# Side-chain swaps in a minibinder against structural protein P5

The starting design is a 66-residue minibinder that lays two helices and the loop between them against structural protein P5 from Gammaproteobacteria.

Target sequence, which may be one domain of the protein: MLHKAKQYTNLPRGIRNNNPLNIRENAGTDYQWEGERIKDDDPEFEEFTNPVYGIRAGARVLASYRRRGVVTLGDIIATWAPPTENDTESYINGVAQATGLQPYNTVEPNHYPALIAAMIRHENGIQPYSMELIRTGVALA

Starting binder sequence: MKIDEEDFREILAQARRLRRAAGGRMSSEAIVELVLEVFLVNHASIDDMERNEVIRRLAEILEAEQ

This is the structural model for those sequences.
């Protein structure tokens, strides 16, 4: 967040960084997340000028998963947040409950807005964005 | 609360960036609405009349640039 906006909120880091899916910094993509990465102080996670670009990046990852045959809700989340680093089962259950999908259900691209909304809430504890913003990020992918 | 000139310029700058990323797929009004939504996540809300006026002003600027 730019310092000219007096700090009026105590928002989670992913929301402050406009990176609500916590896309990790990647040497091969350091300049390739179009949508104006801000050079940031967080060497592990990306910072965007608008969350729509972070959501676009996440939608592109989901599309890549689909091309590789990673298509069920459970497999998507386990790939996104592997159990070696995360409480993946809790994540899957939370997303399943929020989307109304079962972990064994195939996630189709038209589910991506709802899936991403659920993931944002899991990653940050809140989901503050309109579904129009989320759909826009998916559409720009 | 009112959006000051500095905030207006920042919102406009962000709208121009989104317009480029959208590649003609978004109307100027949709672009401004989305950028303003994000600004308001981080700031106190404004009333509907002011919100609509800011959107109208910014969309006119974007249209004039094309």

Every verdict on binding here comes from a prediction, and the structures too are computed rather than measured.

On the binder's second helix, L34 rests against target L133 and T136, and V38 meets target P51. Binder E37 hydrogen-bonds to both the backbone and the side chain of target S130. On the first helix, D7 forms a salt bridge with target K4, R17 lies against target E36, and the backbone of L18 hydrogen-bonds to target Y53. From the connecting loop, R25 and M26 reach target L140 and T136, respectively.

Each step makes one or more swaps in the current lead, the best design up to that point, and is judged against it. Swaps always name binder residues.

## Step 1: L34→R

The swap L34→R is predicted to be severely damaging. Leucine covers a largely nonpolar patch at target L133 and T136, whereas the arginine variant cannot be placed reliably on the target. A likely reason is the cost of burying a long, charged side chain there.

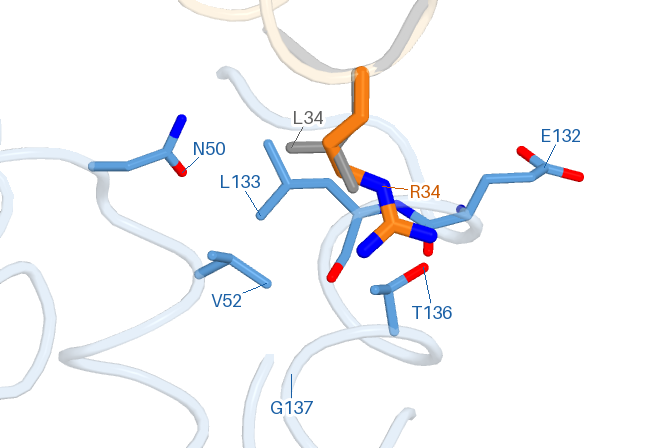
L34→R laid onto the earlier pose, with the old side chain gray, the new one orange, and target residues including L133 and T136 blue. Each close-up shows one of several predicted models, with close polar atoms joined by dashes; the text goes by what most predictions agree on, which may be fewer bonds.

## Step 2: Q14→Y

Q14→Y, on the first helix, is also predicted to be highly damaging. Glutamine only grazes target T49, and with tyrosine the model finds no convincing bound arrangement. So light a contact explains little, although a rigid ring may not fit beside this target loop.

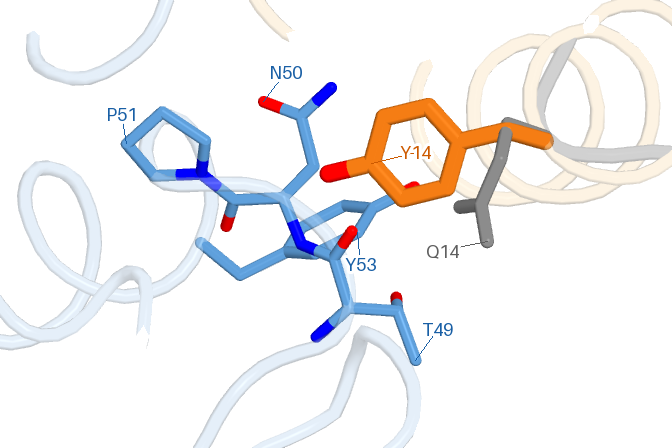
Q14→Y superimposed on the earlier pose, near target T49, N50, P51 and Y53.

## Step 3: L34→I

Exchanging isomers with L34→I is predicted to be advantageous. The side chain keeps its contact with target L133 and now lies against E132 in place of T136. Isoleucine branches closer to the backbone than leucine, which may suit the contour of this target helix. The variant becomes the current lead.

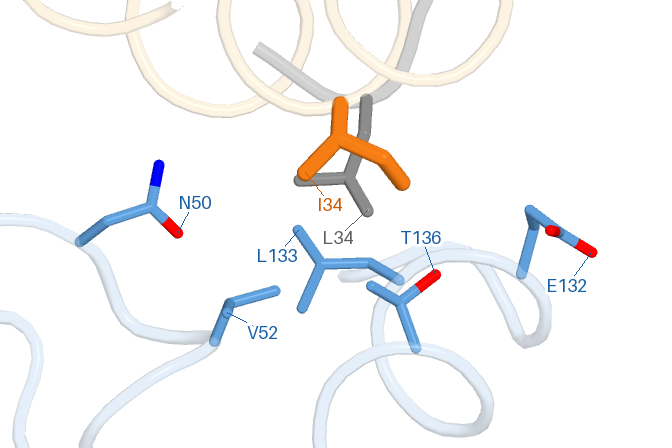
L34→I beside target E132, L133 and T136.

## Step 4: E37→Y/N42→H

Together, E37→Y/N42→H are predicted to be strongly damaging. In the lead, binder E37 holds target S130 through hydrogen bonds, while binder N42 skims target Y8, L11, I15 and N18. The variant has no dependable placement. Losing the carboxylate is a plausible cause, but the effects of the two swaps cannot be separated.

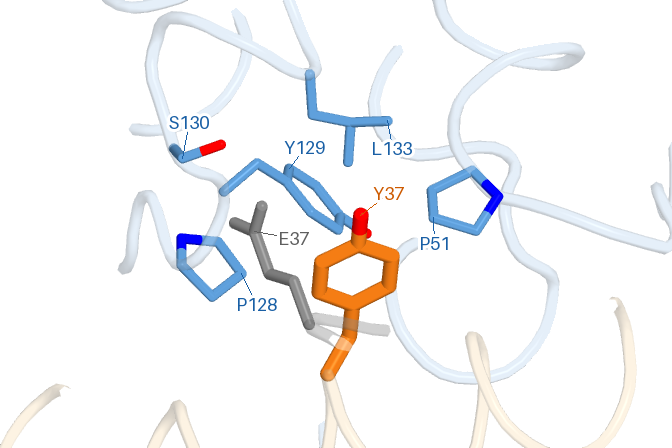
E37→Y with target P51, P128, Y129, S130 and L133.

## Step 5: I34→V

Small as it is, I34→V is predicted to be severely damaging. Isoleucine's packing against target E132 and L133 gives way to an uncertain binding mode. Valine has the same branching but one carbon fewer, which suggests that this position needs reach as well as nonpolar character.

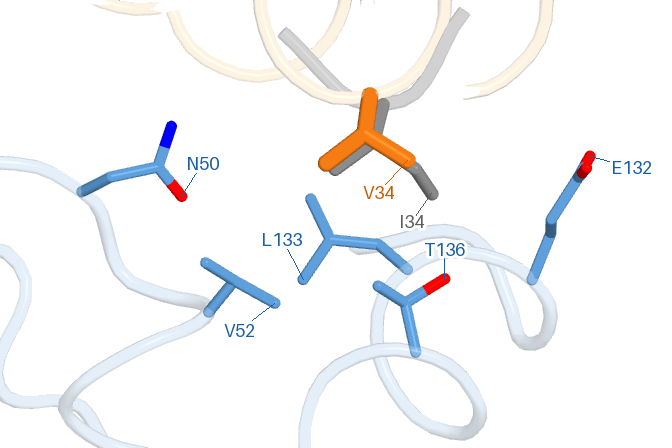
I34→V among target V52, E132, L133 and T136.

## Step 6: L18→F/E37→D

The pair L18→F/E37→D is predicted to be very damaging. In the lead, binder L18 leans on target Y53 and binder E37 reaches target S130, but the variant yields no trustworthy complex. Aspartate may be too short for the hydrogen bonds despite keeping the charge, phenylalanine may be too bulky, or both.

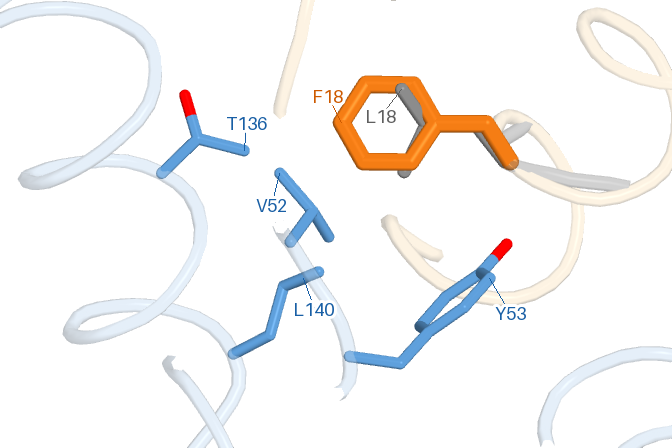
L18→F laid onto the earlier pose, with target V52, Y53, T136 and L140.

## Step 7: E37→Y/H43→N

Combining E37→Y/H43→N is predicted to be heavily damaging. It removes the glutamate bonded to target S130 and a loop histidine resting on target L2 and K4, and the binder's position becomes unresolved. Sharing E37→Y with step 4 casts suspicion on that swap, though neither step isolates it.

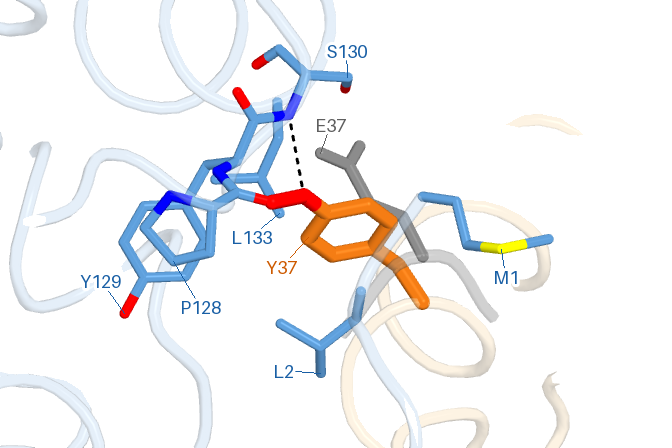
E37→Y near target M1, L2, Y129, S130 and L133.

## Step 8: R16→Y

R16→Y is predicted to be damaging. Neither the arginine nor the tyrosine at this first-helix position touches the target consistently, so the contacts do not explain the loss.

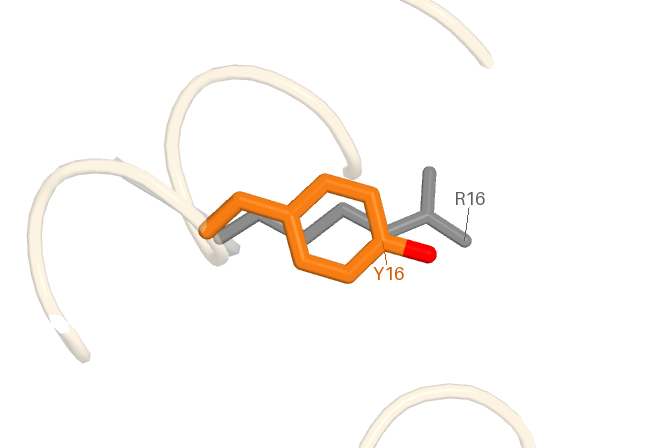
R16→Y on the binder, with no target residue near enough to draw.

## Step 9: R16→F

At the same position, R16→F is predicted to be tolerated, with essentially no change. Phenylalanine also makes no lasting contact with the target. Since it too replaces a charge with a ring, that exchange alone cannot account for the tyrosine result. The lead keeps its arginine.

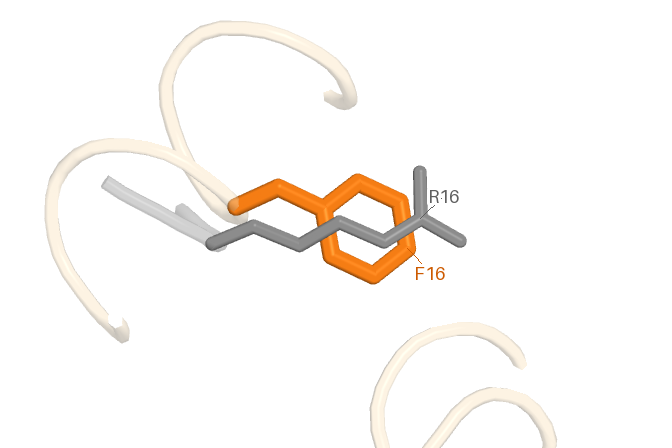
R16→F on the binder, with no target residue within drawing range.

## Step 10: I34→L/N42→V

The double swap I34→L/N42→V is predicted to be damaging. It replaces the isoleucine lying on target E132 and L133 and the asparagine near target I15 and N18, leaving no reliable bound model. Step 3 already favors isoleucine over leucine, so the part played by N42→V is unclear.

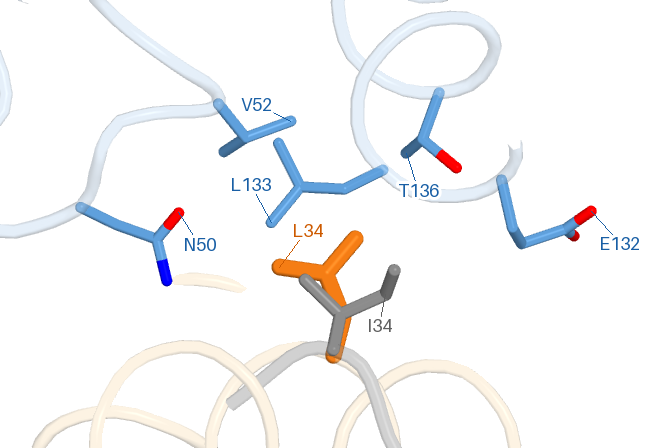
I34→L with target N50, V52, E132, L133 and T136.

## Step 11: V38→G

Removing a side chain with V38→G is predicted to be strongly advantageous. Valine presses on target P51, whereas glycine only brushes target N18, N50, P51 and L133. The gains appear elsewhere: binder Q14 now hydrogen-bonds to target N50 and the backbone of T49, and binder L18 meets target L140. Binder V41 loses its contact with target P128.

Glycine usually destabilizes a helix, but it also lets surfaces approach closely. Valine may have acted as a wedge that kept neighboring groups from their partners. The new lead carries I34 and G38.

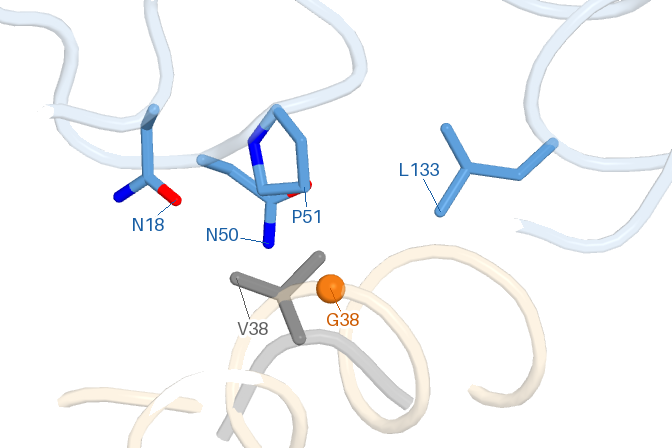
V38→G facing target N18, N50, P51 and L133.

## Step 12: E37→T

On its own, E37→T is predicted to be damaging. Threonine barely reaches target S130 and L133, and the hydrogen bonds to S130 disappear. Binder N42 also loses the packing and backbone hydrogen bond it has with target R16 in the lead. New contacts, from binder V41 to target P128 and binder N42 to target Y8, apparently do not compensate. Glutamate's length and carboxylate seem well matched to this loop, and it stays.

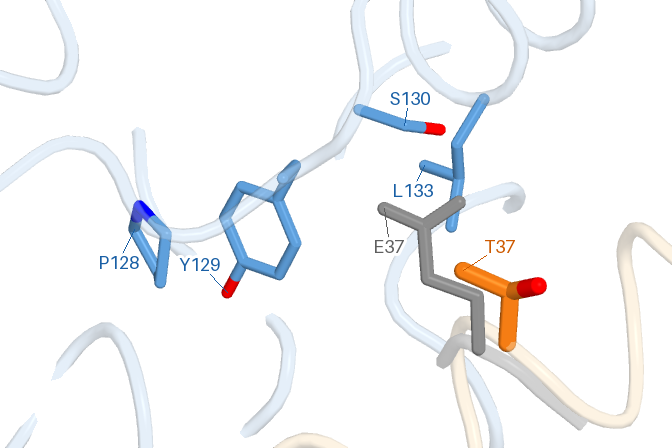
E37→T beside target P128, Y129, S130 and L133.

## Step 13: E6→D

Shortening an acid with E6→D is predicted to be neutral. Neither side chain has a persistent target partner, which fits the lack of effect. The swap is not carried forward.

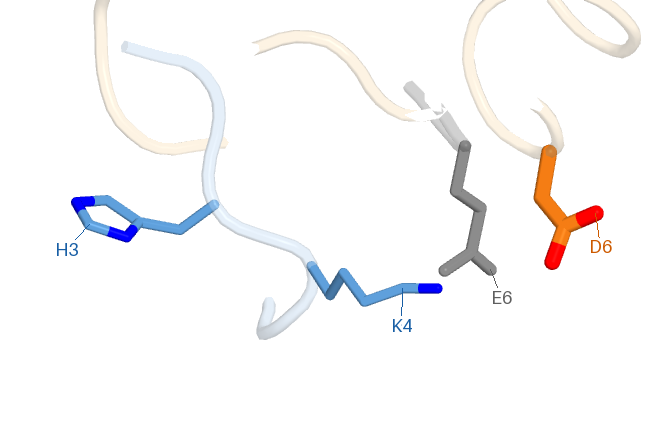
E6→D with target H3 and K4.

## Step 14: H43→S

The loop swap H43→S is predicted to be tolerated, without gain. Although binder H43 touched the target in an earlier lead, it has no stable contact in the current one, and serine makes none either. The histidine is retained.

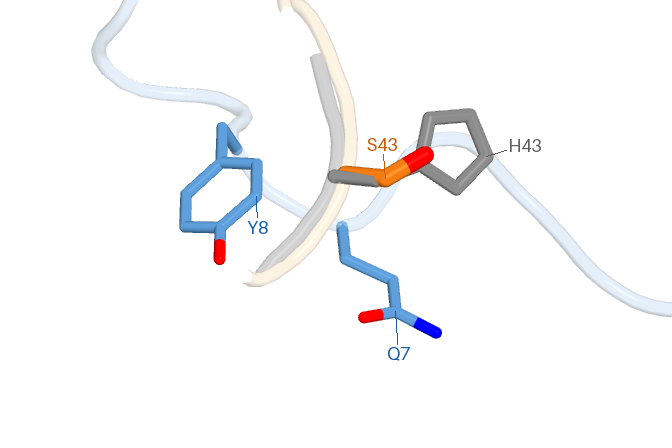
H43→S near target Q7 and Y8.

## Step 15: R17→K

R17→K is predicted to leave binding about level. Arginine lightly touches target T49 and Y53, and lysine grazes only Y53, while binder L18 gains packing against that ring. A glancing contact appears to accept either basic residue, and the lead is unchanged.

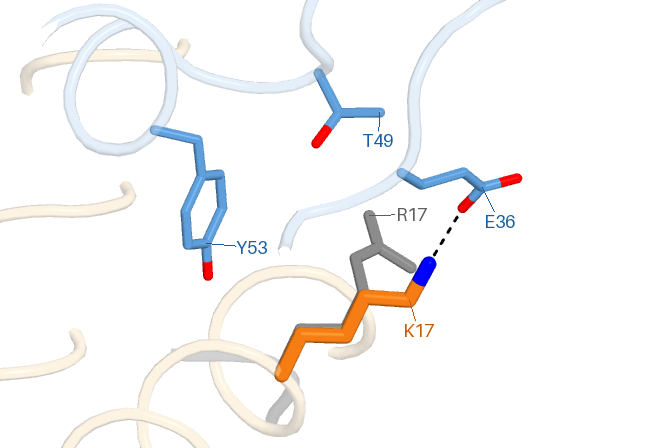
R17→K with target E36, T49 and Y53.

## Step 16: A21→D/E33→R

With one swap on each helix, A21→D/E33→R is predicted to be advantageous. Binder A21 scarcely meets target R56 and L140, but aspartate forms a salt bridge with R56 and both hydrogen-bonds to and rests against target Y53. Binder E33 has no regular partner, while arginine pairs with target E132.

Both swaps set a complementary charge opposite a charged target residue, and neither can be credited alone. The pair joins I34 and G38 in the current lead.

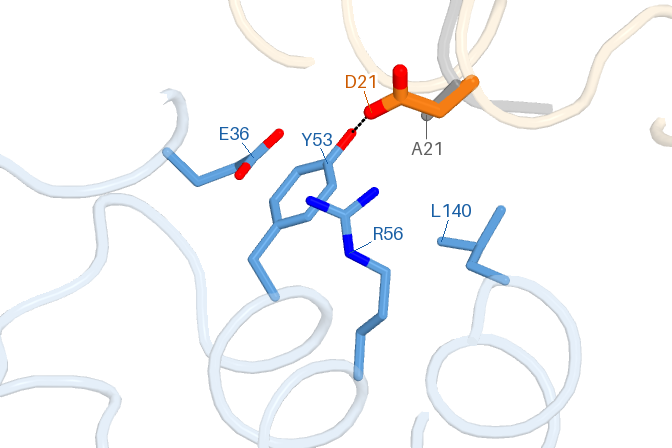
A21→D among target E36, Y53, R56 and L140.

## Step 17: Q14→V

Q14→V is predicted to be tolerated, with little net change. Valine gives up the hydrogen bonds to target T49 and N50 and simply sits against N50. Meanwhile, the backbone of binder R17 gains a hydrogen bond to target Y53, and binder R33 loses its salt bridge with target E132.

Glutamine's hydrogen bonds thus seem replaceable. Size may matter more here than polarity, although the tyrosine of step 2 was tried in a different background. The lead keeps Q14.

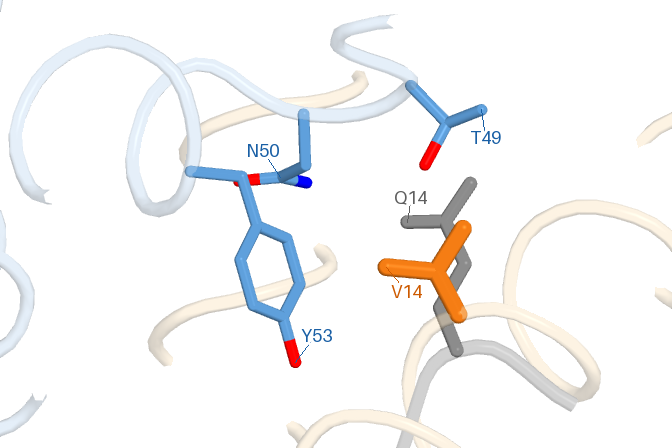
Q14→V beside target T49, N50 and Y53.

## The final design: A21→D/E33→R/L34→I/V38→G

The best design of the series is the lead from step 16. Its swaps are together predicted to be strongly advantageous over the start, and its interface is modelled with confidence.

Final binder sequence: MKIDEEDFREILAQARRLRRDAGGRMSSEAIVRIVLEGFLVNHASIDDMERNEVIRRLAEILEAEQ

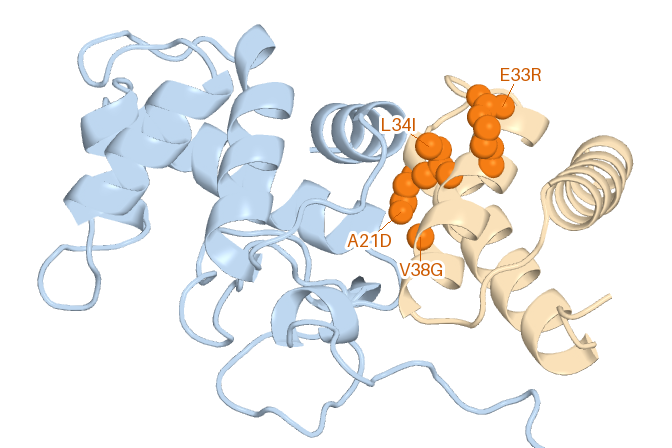
The whole final complex, with the target pale blue, the binder pale orange, and side chains that differ from the start as orange spheres.

## What P5 wants from a binder

The predictions favor an interface built around the binder's second helix. Position 34 does best with isoleucine, which in the final model nestles against target V52, E132, L133 and T136. Position 37 favors glutamate, long enough to hydrogen-bond to target S130, and position 38 favors glycine opposite target P51. Around them, the backbone of binder V35 bonds to target N50, binder V41 rests on target Y129, and binder N42 bonds to target N18 and the backbone of target I15 and R16.

On the first helix and adjoining loop, nonpolar L18 and M26 cover target L140 and T136, while position 14 accepts glutamine or valine. The predictions also favor, as a pair, an acid at binder position 21 facing target R56 and Y53 and a base at position 33 facing target E132. Binder positions 6, 17 and 43 tolerate the modest swaps tried.

The choices to avoid, by these predictions, are arginine or the shorter valine at binder position 34, tyrosine at 14, replacing the glutamate at 37, and the bulk of valine at 38. Tyrosine at binder position 16 is also disfavored, for reasons the contacts do not reveal.